Designing a minibinder against a bacterial ABM domain-containing protein

Target sequence: MIIILARINVRPEKRRELRLTFQAIVEQLRKERGCLRANFYQAAENENEFLVVEEWATHKDTNDHLASDLITVLIGAGSLMVRPPEIMIHTVNNSKKFGSDYQ

Starting binder sequence: DEIEDILAQLLIQLYYNISKFKNFKKKRKKLLKKGDKEVEKEIKRFVKRMLKTLKKIKKDFKKVGKIKNDEEVKYYLKEVEKLIKKVKKL

Backbone model:
Amino acid sequence: MIIILARINVRPEKRRELRLTFQAIVEQLRKERGCLRANFYQAAENENEFLVVEEWATHKDTNDHLASDLITVLIGAGSLMVRPPEIMIHTVNNSKKFGSDYQ
Amino acid sequence: DEIEDILAQLLIQLYYNISKFKNFKKKRKKLLKKGDKEVEKEIKRFVKRMLKTLKKIKKDFKKVGKIKNDEEVKYYLKEVEKLIKKVKKL
Repeated sequence: MIIILARINVRPEKRRELRLTFQAIVEQLRKERGCLRANFYQAAENENEFLVVEEWATHKDTNDHLASDLITVLIGAGSLMVRPPEIMIHTVNNSKKFGSDYQ
Repeated sequence: DEIEDILAQLLIQLYYNISKFKNFKKKRKKLLKKGDKEVEKEIKRFVKRMLKTLKKIKKDFKKVGKIKNDEEVKYYLKEVEKLIKKVKKL
């Protein structure tokens, strides 16, 4: 399983435009082959900070995503941001739910 | 809602074409530096294709503007017009 984290800092005057665009991007991501989960979050402590969280089944599906037209859209949307987004790609070897015994 | 979904799809198309325009400007700059005669044909083809696409995006923003007559849609129309003008200057 692969997790992609994209940290985005929006220009304040462009915040609504970025939110609208990225909400739609995340909806399109969920339809892509191998996308297990995709969410777009706004930081509670800073309204201009956003996080995109993506979970992918395989490296192949992840690589196909990174070569997609959606990455081209991200590049075009760079003018909405204070700086380039910080994108981290994590390979997950194992996962465990915390707190399932307290339910 | 449906209108917000349509706006988002149009914005995605707009940013896709902004990126395509920026990439072509870099390619055009390199080709002109080399003195390639095929550059003029390539520029004309790109301009024709991109203007067709952008005019469609503009038309679709106008349709949304008839339903949601607000400053947000007017702003997006201005952004499309800016890109159309830049493409025409190639």

The site lies on helices of the target. Nonpolar and small residues, including Leu20, Ala24, Ile25, Val73, Gly76 and Ala77, are bordered by charged ones such as Lys14, Arg16, Glu17 and Asp69. The 90-residue binder lays helix 1 across this surface, while helices 2 and 3 approach its charged edge. All structures and binding effects described here are computed, and none has been measured.

Round 1. Problem: What does Q9M in binder helix 1 do? Solution: The modelled interaction gets weaker, so the starting sequence remains the working design. Binder Gln9 hydrogen-bonds to target Gln28, and methionine has no amide to offer. A polar side chain may suit this spot better, but the variant cannot be placed reliably, so its contacts are unknown.

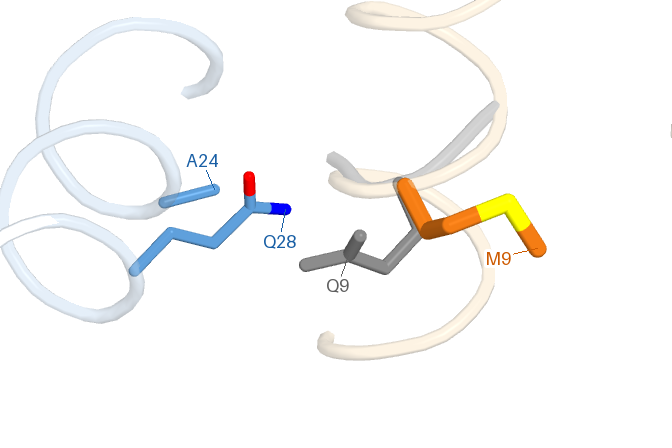
Q9M is overlaid on the earlier design's pose near target Ala24 and Gln28, with the old side chain gray, the new one orange and target residues blue. In every panel, a dashed line is a polar contact in that particular model; the text follows the consensus of the predictions, so the two can differ.

Round 2. Problem: How do A8E in helix 1 and E72R in helix 3 fare? Solution: The pair is predicted to be deleterious and is dropped. Binder Ala8 rests against target Leu20, and binder Glu72 forms a salt bridge with target Arg16. The variant has no trustworthy pose. Either a charge beside leucine or an arginine facing another arginine could be responsible.

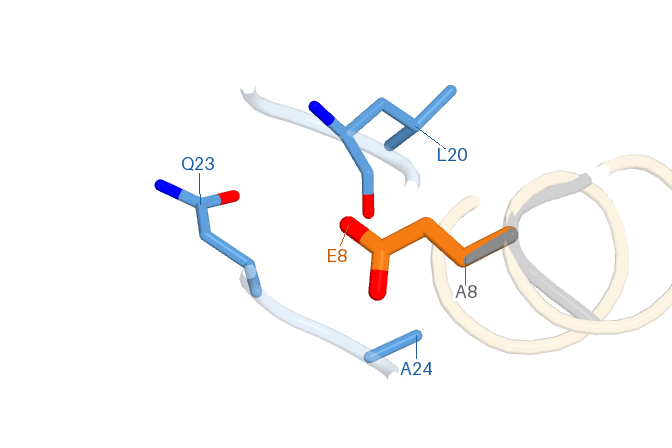
A8E is overlaid on the earlier design's pose near target Leu20, Gln23 and Ala24.

Round 3. Problem: What follows from N23R in helix 1 and Y76N in helix 3? Solution: The modelled interaction gets stronger, and both changes are kept. Binder Arg23 grazes target Thr72, where Asn23 has no lasting contact. Binder Asn76 hydrogen-bonds to target Glu17, replacing tyrosine packing with a polar contact suited to a carboxylate. Elsewhere, binder Asp70 gains a salt bridge with target Arg16, while binder Tyr75 loses its hydrogen bond to target Lys14. Neither change can be credited alone.

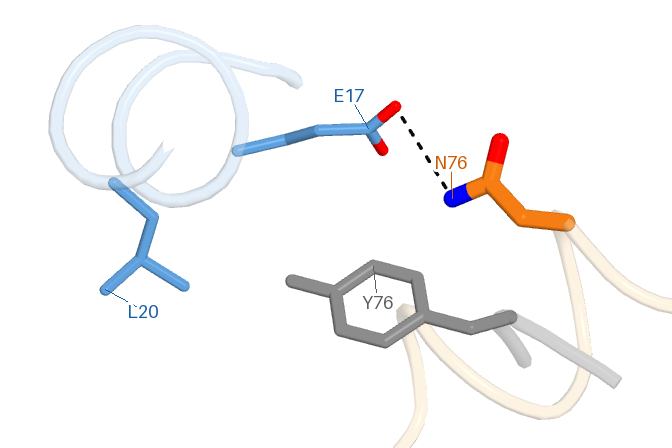
Y76N is shown with target Glu17 and Leu20.

Round 4. Problem: What is the effect of S19G in helix 1? Solution: It is predicted to be beneficial and joins the working design. Binder Ser19 hydrogen-bonds to the backbone of target Thr72 and lies against Thr72 and Ile75, whereas glycine only brushes those residues and Gly76. Binder Tyr16 gains packing with target Asp69 and Val73, and binder Lys22 with target Ile75, although binder Tyr15 loses Val73. Removing the side chain plausibly lets the helices settle closer, outweighing the lost bond.

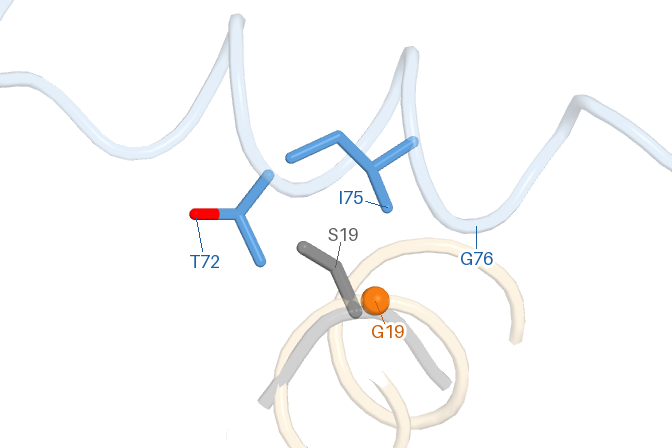
S19G is shown with target Thr72, Ile75 and Gly76.

Round 5. Problem: How do I6K in helix 1 and E79D in helix 3 affect the design? Solution: The variant is superior by the score, and both changes carry forward. Neither position contacts the target consistently, before or after. Binder Leu11 picks up target Thr21 and binder Glu4 loses target Leu20, but these shifts do not clearly explain the gain.

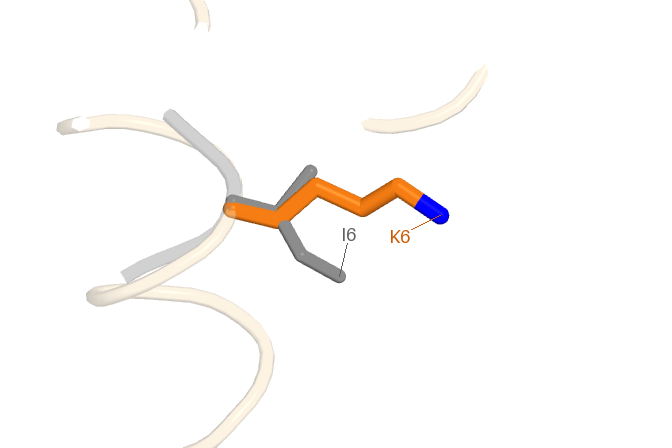
I6K is shown with no target residue close enough to draw.

Round 6. Problem: What happens with D5K, I12A and K22I in helix 1, plus V39S in helix 2? Solution: The modelled interaction strengthens, and all four are adopted. Binder Lys5 now just reaches the oppositely charged target Glu27. Where binder Ile12 presses against target Ala24 and Ile25, alanine skims these along with Thr21 and Val73. Binder Ile22 keeps lysine's contact with target Ile75, giving it a fully nonpolar partner, and position 39 stays out of contact. Binder Glu4 and Tyr15 gain packing with target Leu20 and Thr21 respectively, though binder Glu72 approaches the like-charged target Glu17. Charge matching or reduced bulk may help, but their shares cannot be separated.

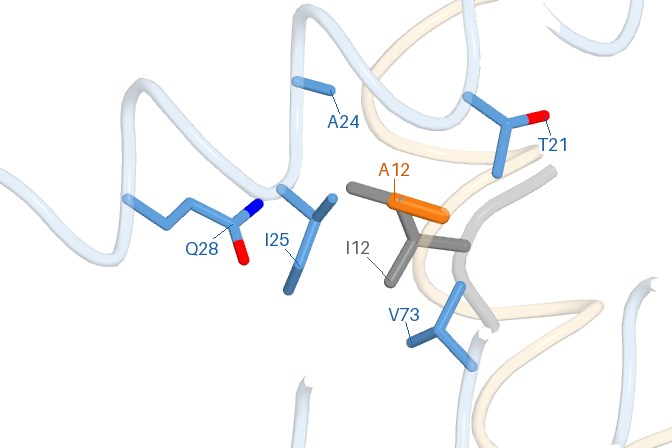
I12A is shown with target Thr21, Ala24, Ile25, Gln28 and Val73.

Round 7. Problem: What comes of Y16I in helix 1 with K68S in helix 2? Solution: Together they are predicted to be neutral, and the working design stands. Binder Tyr16 covers target Asp69, Thr72 and Val73, while isoleucine meets Ile25 and Val73. Serine gives up the salt bridge between binder Lys68 and target Glu17. The lost contacts may be dispensable, or the new nonpolar packing may offset them.

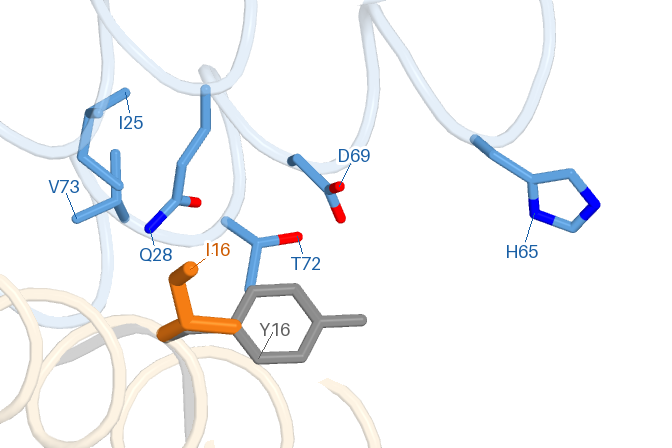
Y16I is shown with target residues including Ile25, Asp69, Thr72 and Val73.

Round 8. Problem: How does Q9N in helix 1 fare? Solution: The modelled interaction stays about the same, and the change is not kept. By now binder Gln9 only grazes target Ala24, and asparagine lightly touches Ala24 and Gln28. Shortening an amide at such a marginal contact seems to matter little.

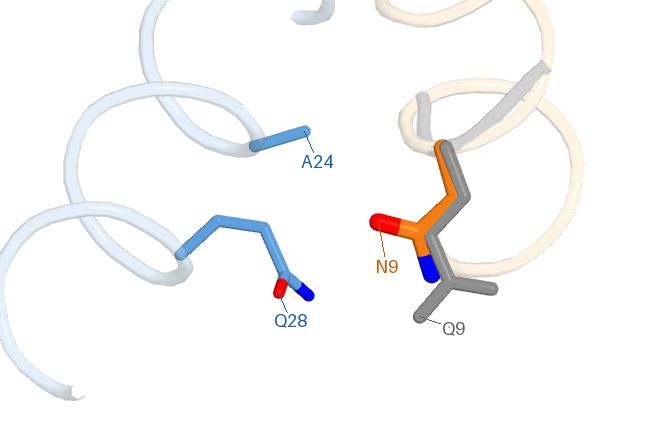
Q9N is shown with target Ala24 and Gln28.

Round 9. Problem: What does G19V in helix 1 do? Solution: It is predicted to be strongly deleterious, so glycine stays. Binder Gly19 sits lightly against target Thr72, Ile75 and Gly76, and with valine no reliable binding arrangement emerges. A branched side chain probably cannot fit between the helices, which agrees with glycine outperforming even serine.

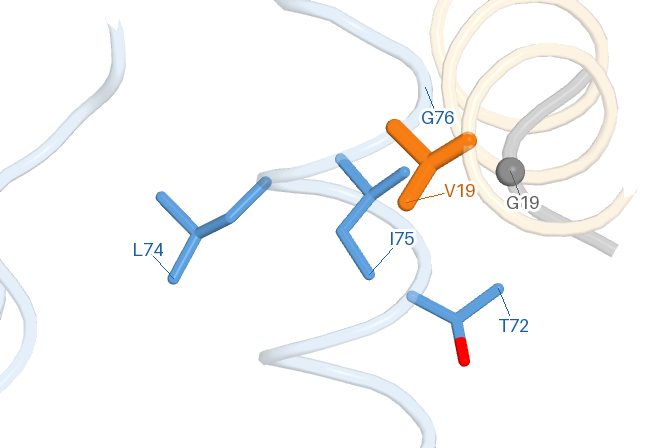
G19V is overlaid on the earlier design's pose near target Thr72, Leu74, Ile75 and Gly76.

Round 10. Problem: What is the effect of A8I with Y15D, both in helix 1? Solution: The modelled interaction gets much weaker, and both are discarded. Binder Ala8 meets target Leu20, while binder Tyr15 hydrogen-bonds to target Glu17 and spreads over Glu17, Thr21, Gly76, Ala77 and Leu80. The variant's placement is uncertain. Aspartate would likely forfeit that broad packing and repel Glu17, though crowding by isoleucine could also contribute.

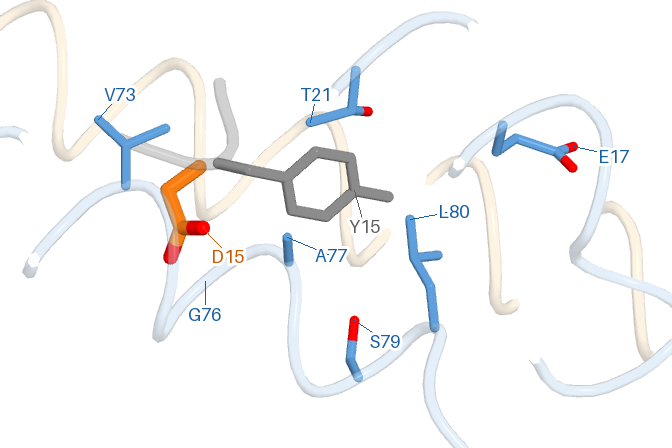
Y15D is shown with target residues including Glu17, Thr21, Gly76, Ala77 and Leu80.

Round 11. Problem: How do E4I, Y16F, G19E and K20H in helix 1 act together? Solution: The variant is far inferior by the score and is set aside. In the working design, binder Glu4 forms a salt bridge with target Arg16, and binder Tyr16, Gly19 and Lys20 gather around target Thr72. No dependable pose reveals the new contacts. Glutamate in the tight space at position 19 is a likely cause, given the valine result, but it is not isolated here.

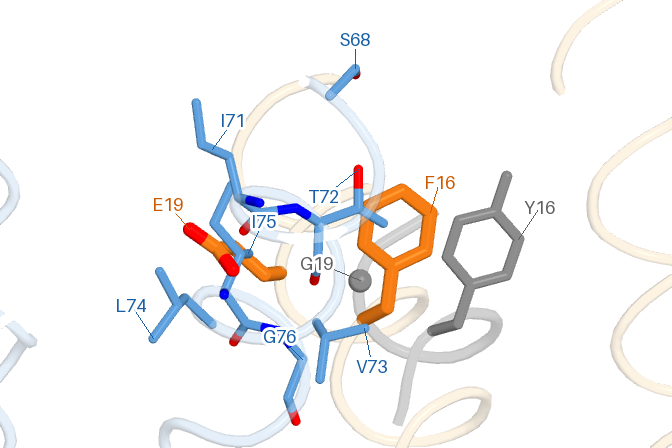
Y16F and G19E are overlaid on the earlier design's pose near target residues including Thr72, Val73, Ile75 and Gly76.

Round 12. Problem: What follows from E4L, A12L and I22Y in helix 1, with E72A in helix 3? Solution: The set is predicted to be highly deleterious, and none of it is kept. Binder Glu4 and Glu72 lose their salt bridges to target Arg16 and Lys14 respectively, and their replacements merely brush Arg16. Binder Leu12 packs against target Ala24, Ile25 and Val73, but binder Tyr22 scarcely reaches target Ile75. Binder Leu11 also loses target Thr21, and binder Arg23 its hydrogen bond to target Ser68. Added bulk may shift the helix, compounding the loss of charge pairs.

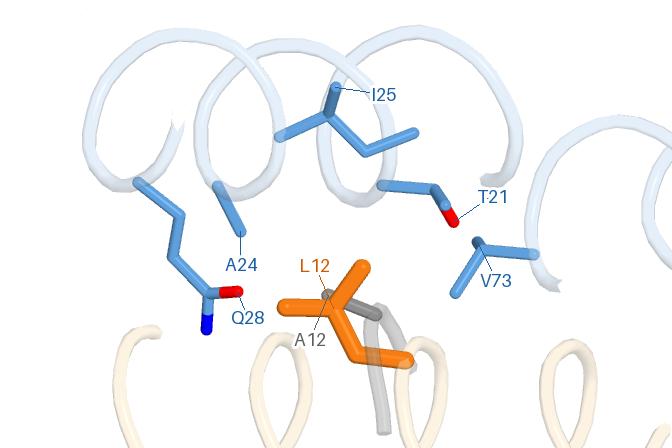
A12L is shown with target Thr21, Ala24, Ile25, Gln28 and Val73.

Round 13. Problem: What happens with E4F, Y15F and Y16W in helix 1, plus K68G in helix 2? Solution: The modelled interaction gets far weaker, leaving the working design unchanged. Binder Phe15 retains tyrosine's packing but lacks the hydroxyl that bonds to target Glu17. Binder Gly68 removes a salt bridge to that same glutamate, and binder Asp79 now brings a like charge near it. Binder Phe4 leans on target Arg16 without pairing with its charge. Binder Trp16 keeps its predecessor's packing and adds a hydrogen bond to target Asp69. This suggests that packing cannot replace polar partners for Arg16 and Glu17.

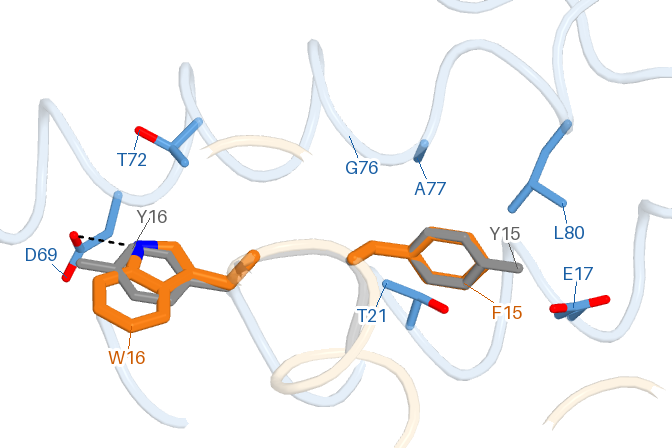
Y15F and Y16W are shown with target residues including Glu17, Thr21, Asp69, Thr72 and Leu80.

Round 14. Problem: How do L11F and I22H in helix 1 fare? Solution: The pair is inferior by the score and is dropped. Binder Phe11 meets target Glu17, Leu20 and Thr21 just as leucine does, and binder His22 still lies against target Ile75. However, binder Tyr15 loses target Thr21. The larger ring at position 11 may nudge it away, or polar histidine may suit Ile75 less well.

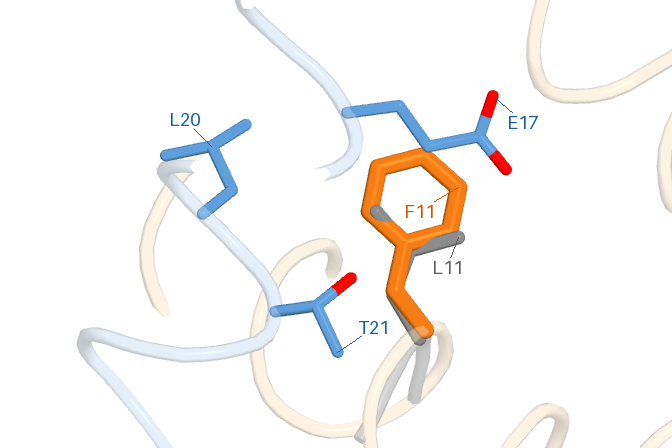
L11F is shown with target Glu17, Leu20 and Thr21.

Round 15. Problem: What do K82N and K86E in helix 3 do? Solution: They are predicted to be neutral and are not carried forward. Neither position holds a contact with the target in either design, which probably explains why altering their charge has little effect.

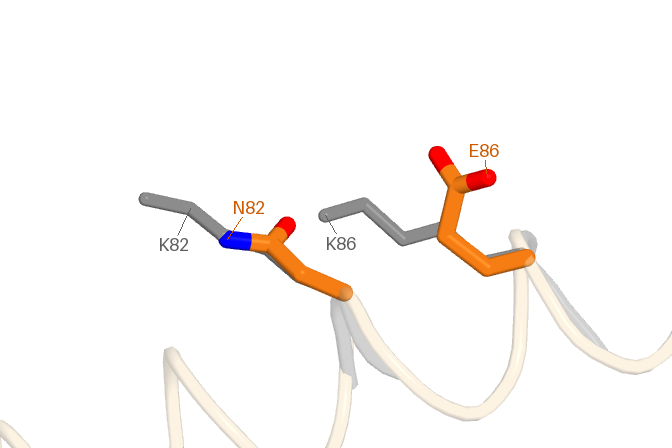
K82N and K86E are shown with no target residue close enough to draw.

Round 16. Problem: What comes of E4D with G19Y, both in helix 1? Solution: The modelled interaction weakens greatly, and the working design stays. Binder Glu4 reaches target Arg16 and Leu20, and binder Gly19 skims target Thr72, Ile75 and Gly76. The variant cannot be positioned with confidence. Tyrosine is probably too large for position 19, and the shorter aspartate may also reach Arg16 less easily.

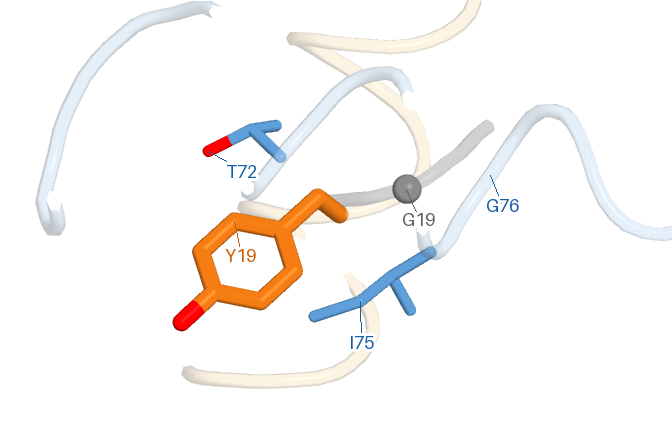
G19Y is shown with target Thr72, Ile75 and Gly76.

The best design is the one from round 6, which is far superior to the start by the score and has a confidently predicted interface. It carries D5K, I6K, I12A, S19G, K22I, N23R, V39S, Y76N and E79D.

Final binder sequence: DEIEKKLAQLLAQLYYNIGKFIRFKKKRKKLLKKGDKESEKEIKRFVKRMLKTLKKIKKDFKKVGKIKNDEEVKYNLKDVEKLIKKVKKL

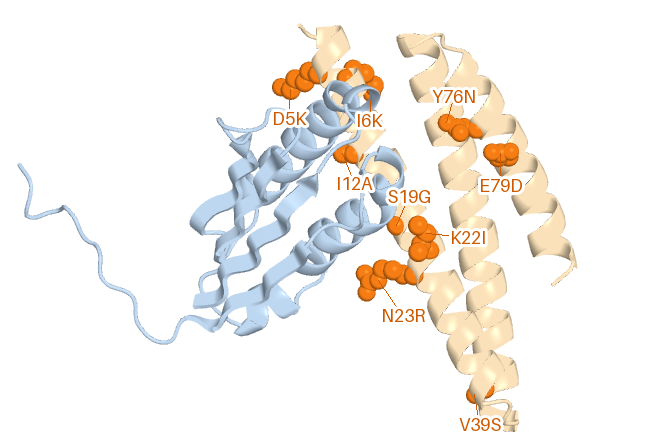
The whole final complex is shown with the target pale blue, the binder pale orange and the side chains that differ from the start as orange spheres.

What does this target want from a binder? The predictions favor a helix with a close-fitting, largely nonpolar face. Binder Leu7, Ala8 and Leu11 gather around target Leu20, while binder Ile18 and Ile22 cover target Gly76 and Ile75. Binder Tyr15 supplies both a broadly packed ring and a hydroxyl for target Glu17. The clearest preference, supported by single changes, is glycine at binder position 19. Alanine at position 12 also appears suitable, though it is tested only alongside other changes.

Around that face, the predictions favor complementary polar groups. Binder Glu4 pairs with target Arg16, binder Glu72 with target Lys14, and binder Arg23 hydrogen-bonds to target Ser68 and Thr72. Binder Tyr16 and Lys20 add packing at Thr72, and binder Lys68 pairs with target Glu17, although Tyr16 and Lys68 can be replaced together at little predicted cost. The predictions argue most directly against bulk at position 19. With less certainty, because the changes come in groups, they also argue against enlarging positions 8, 11 and 12, replacing Tyr15, or stripping several polar partners from the target's charged edge at once.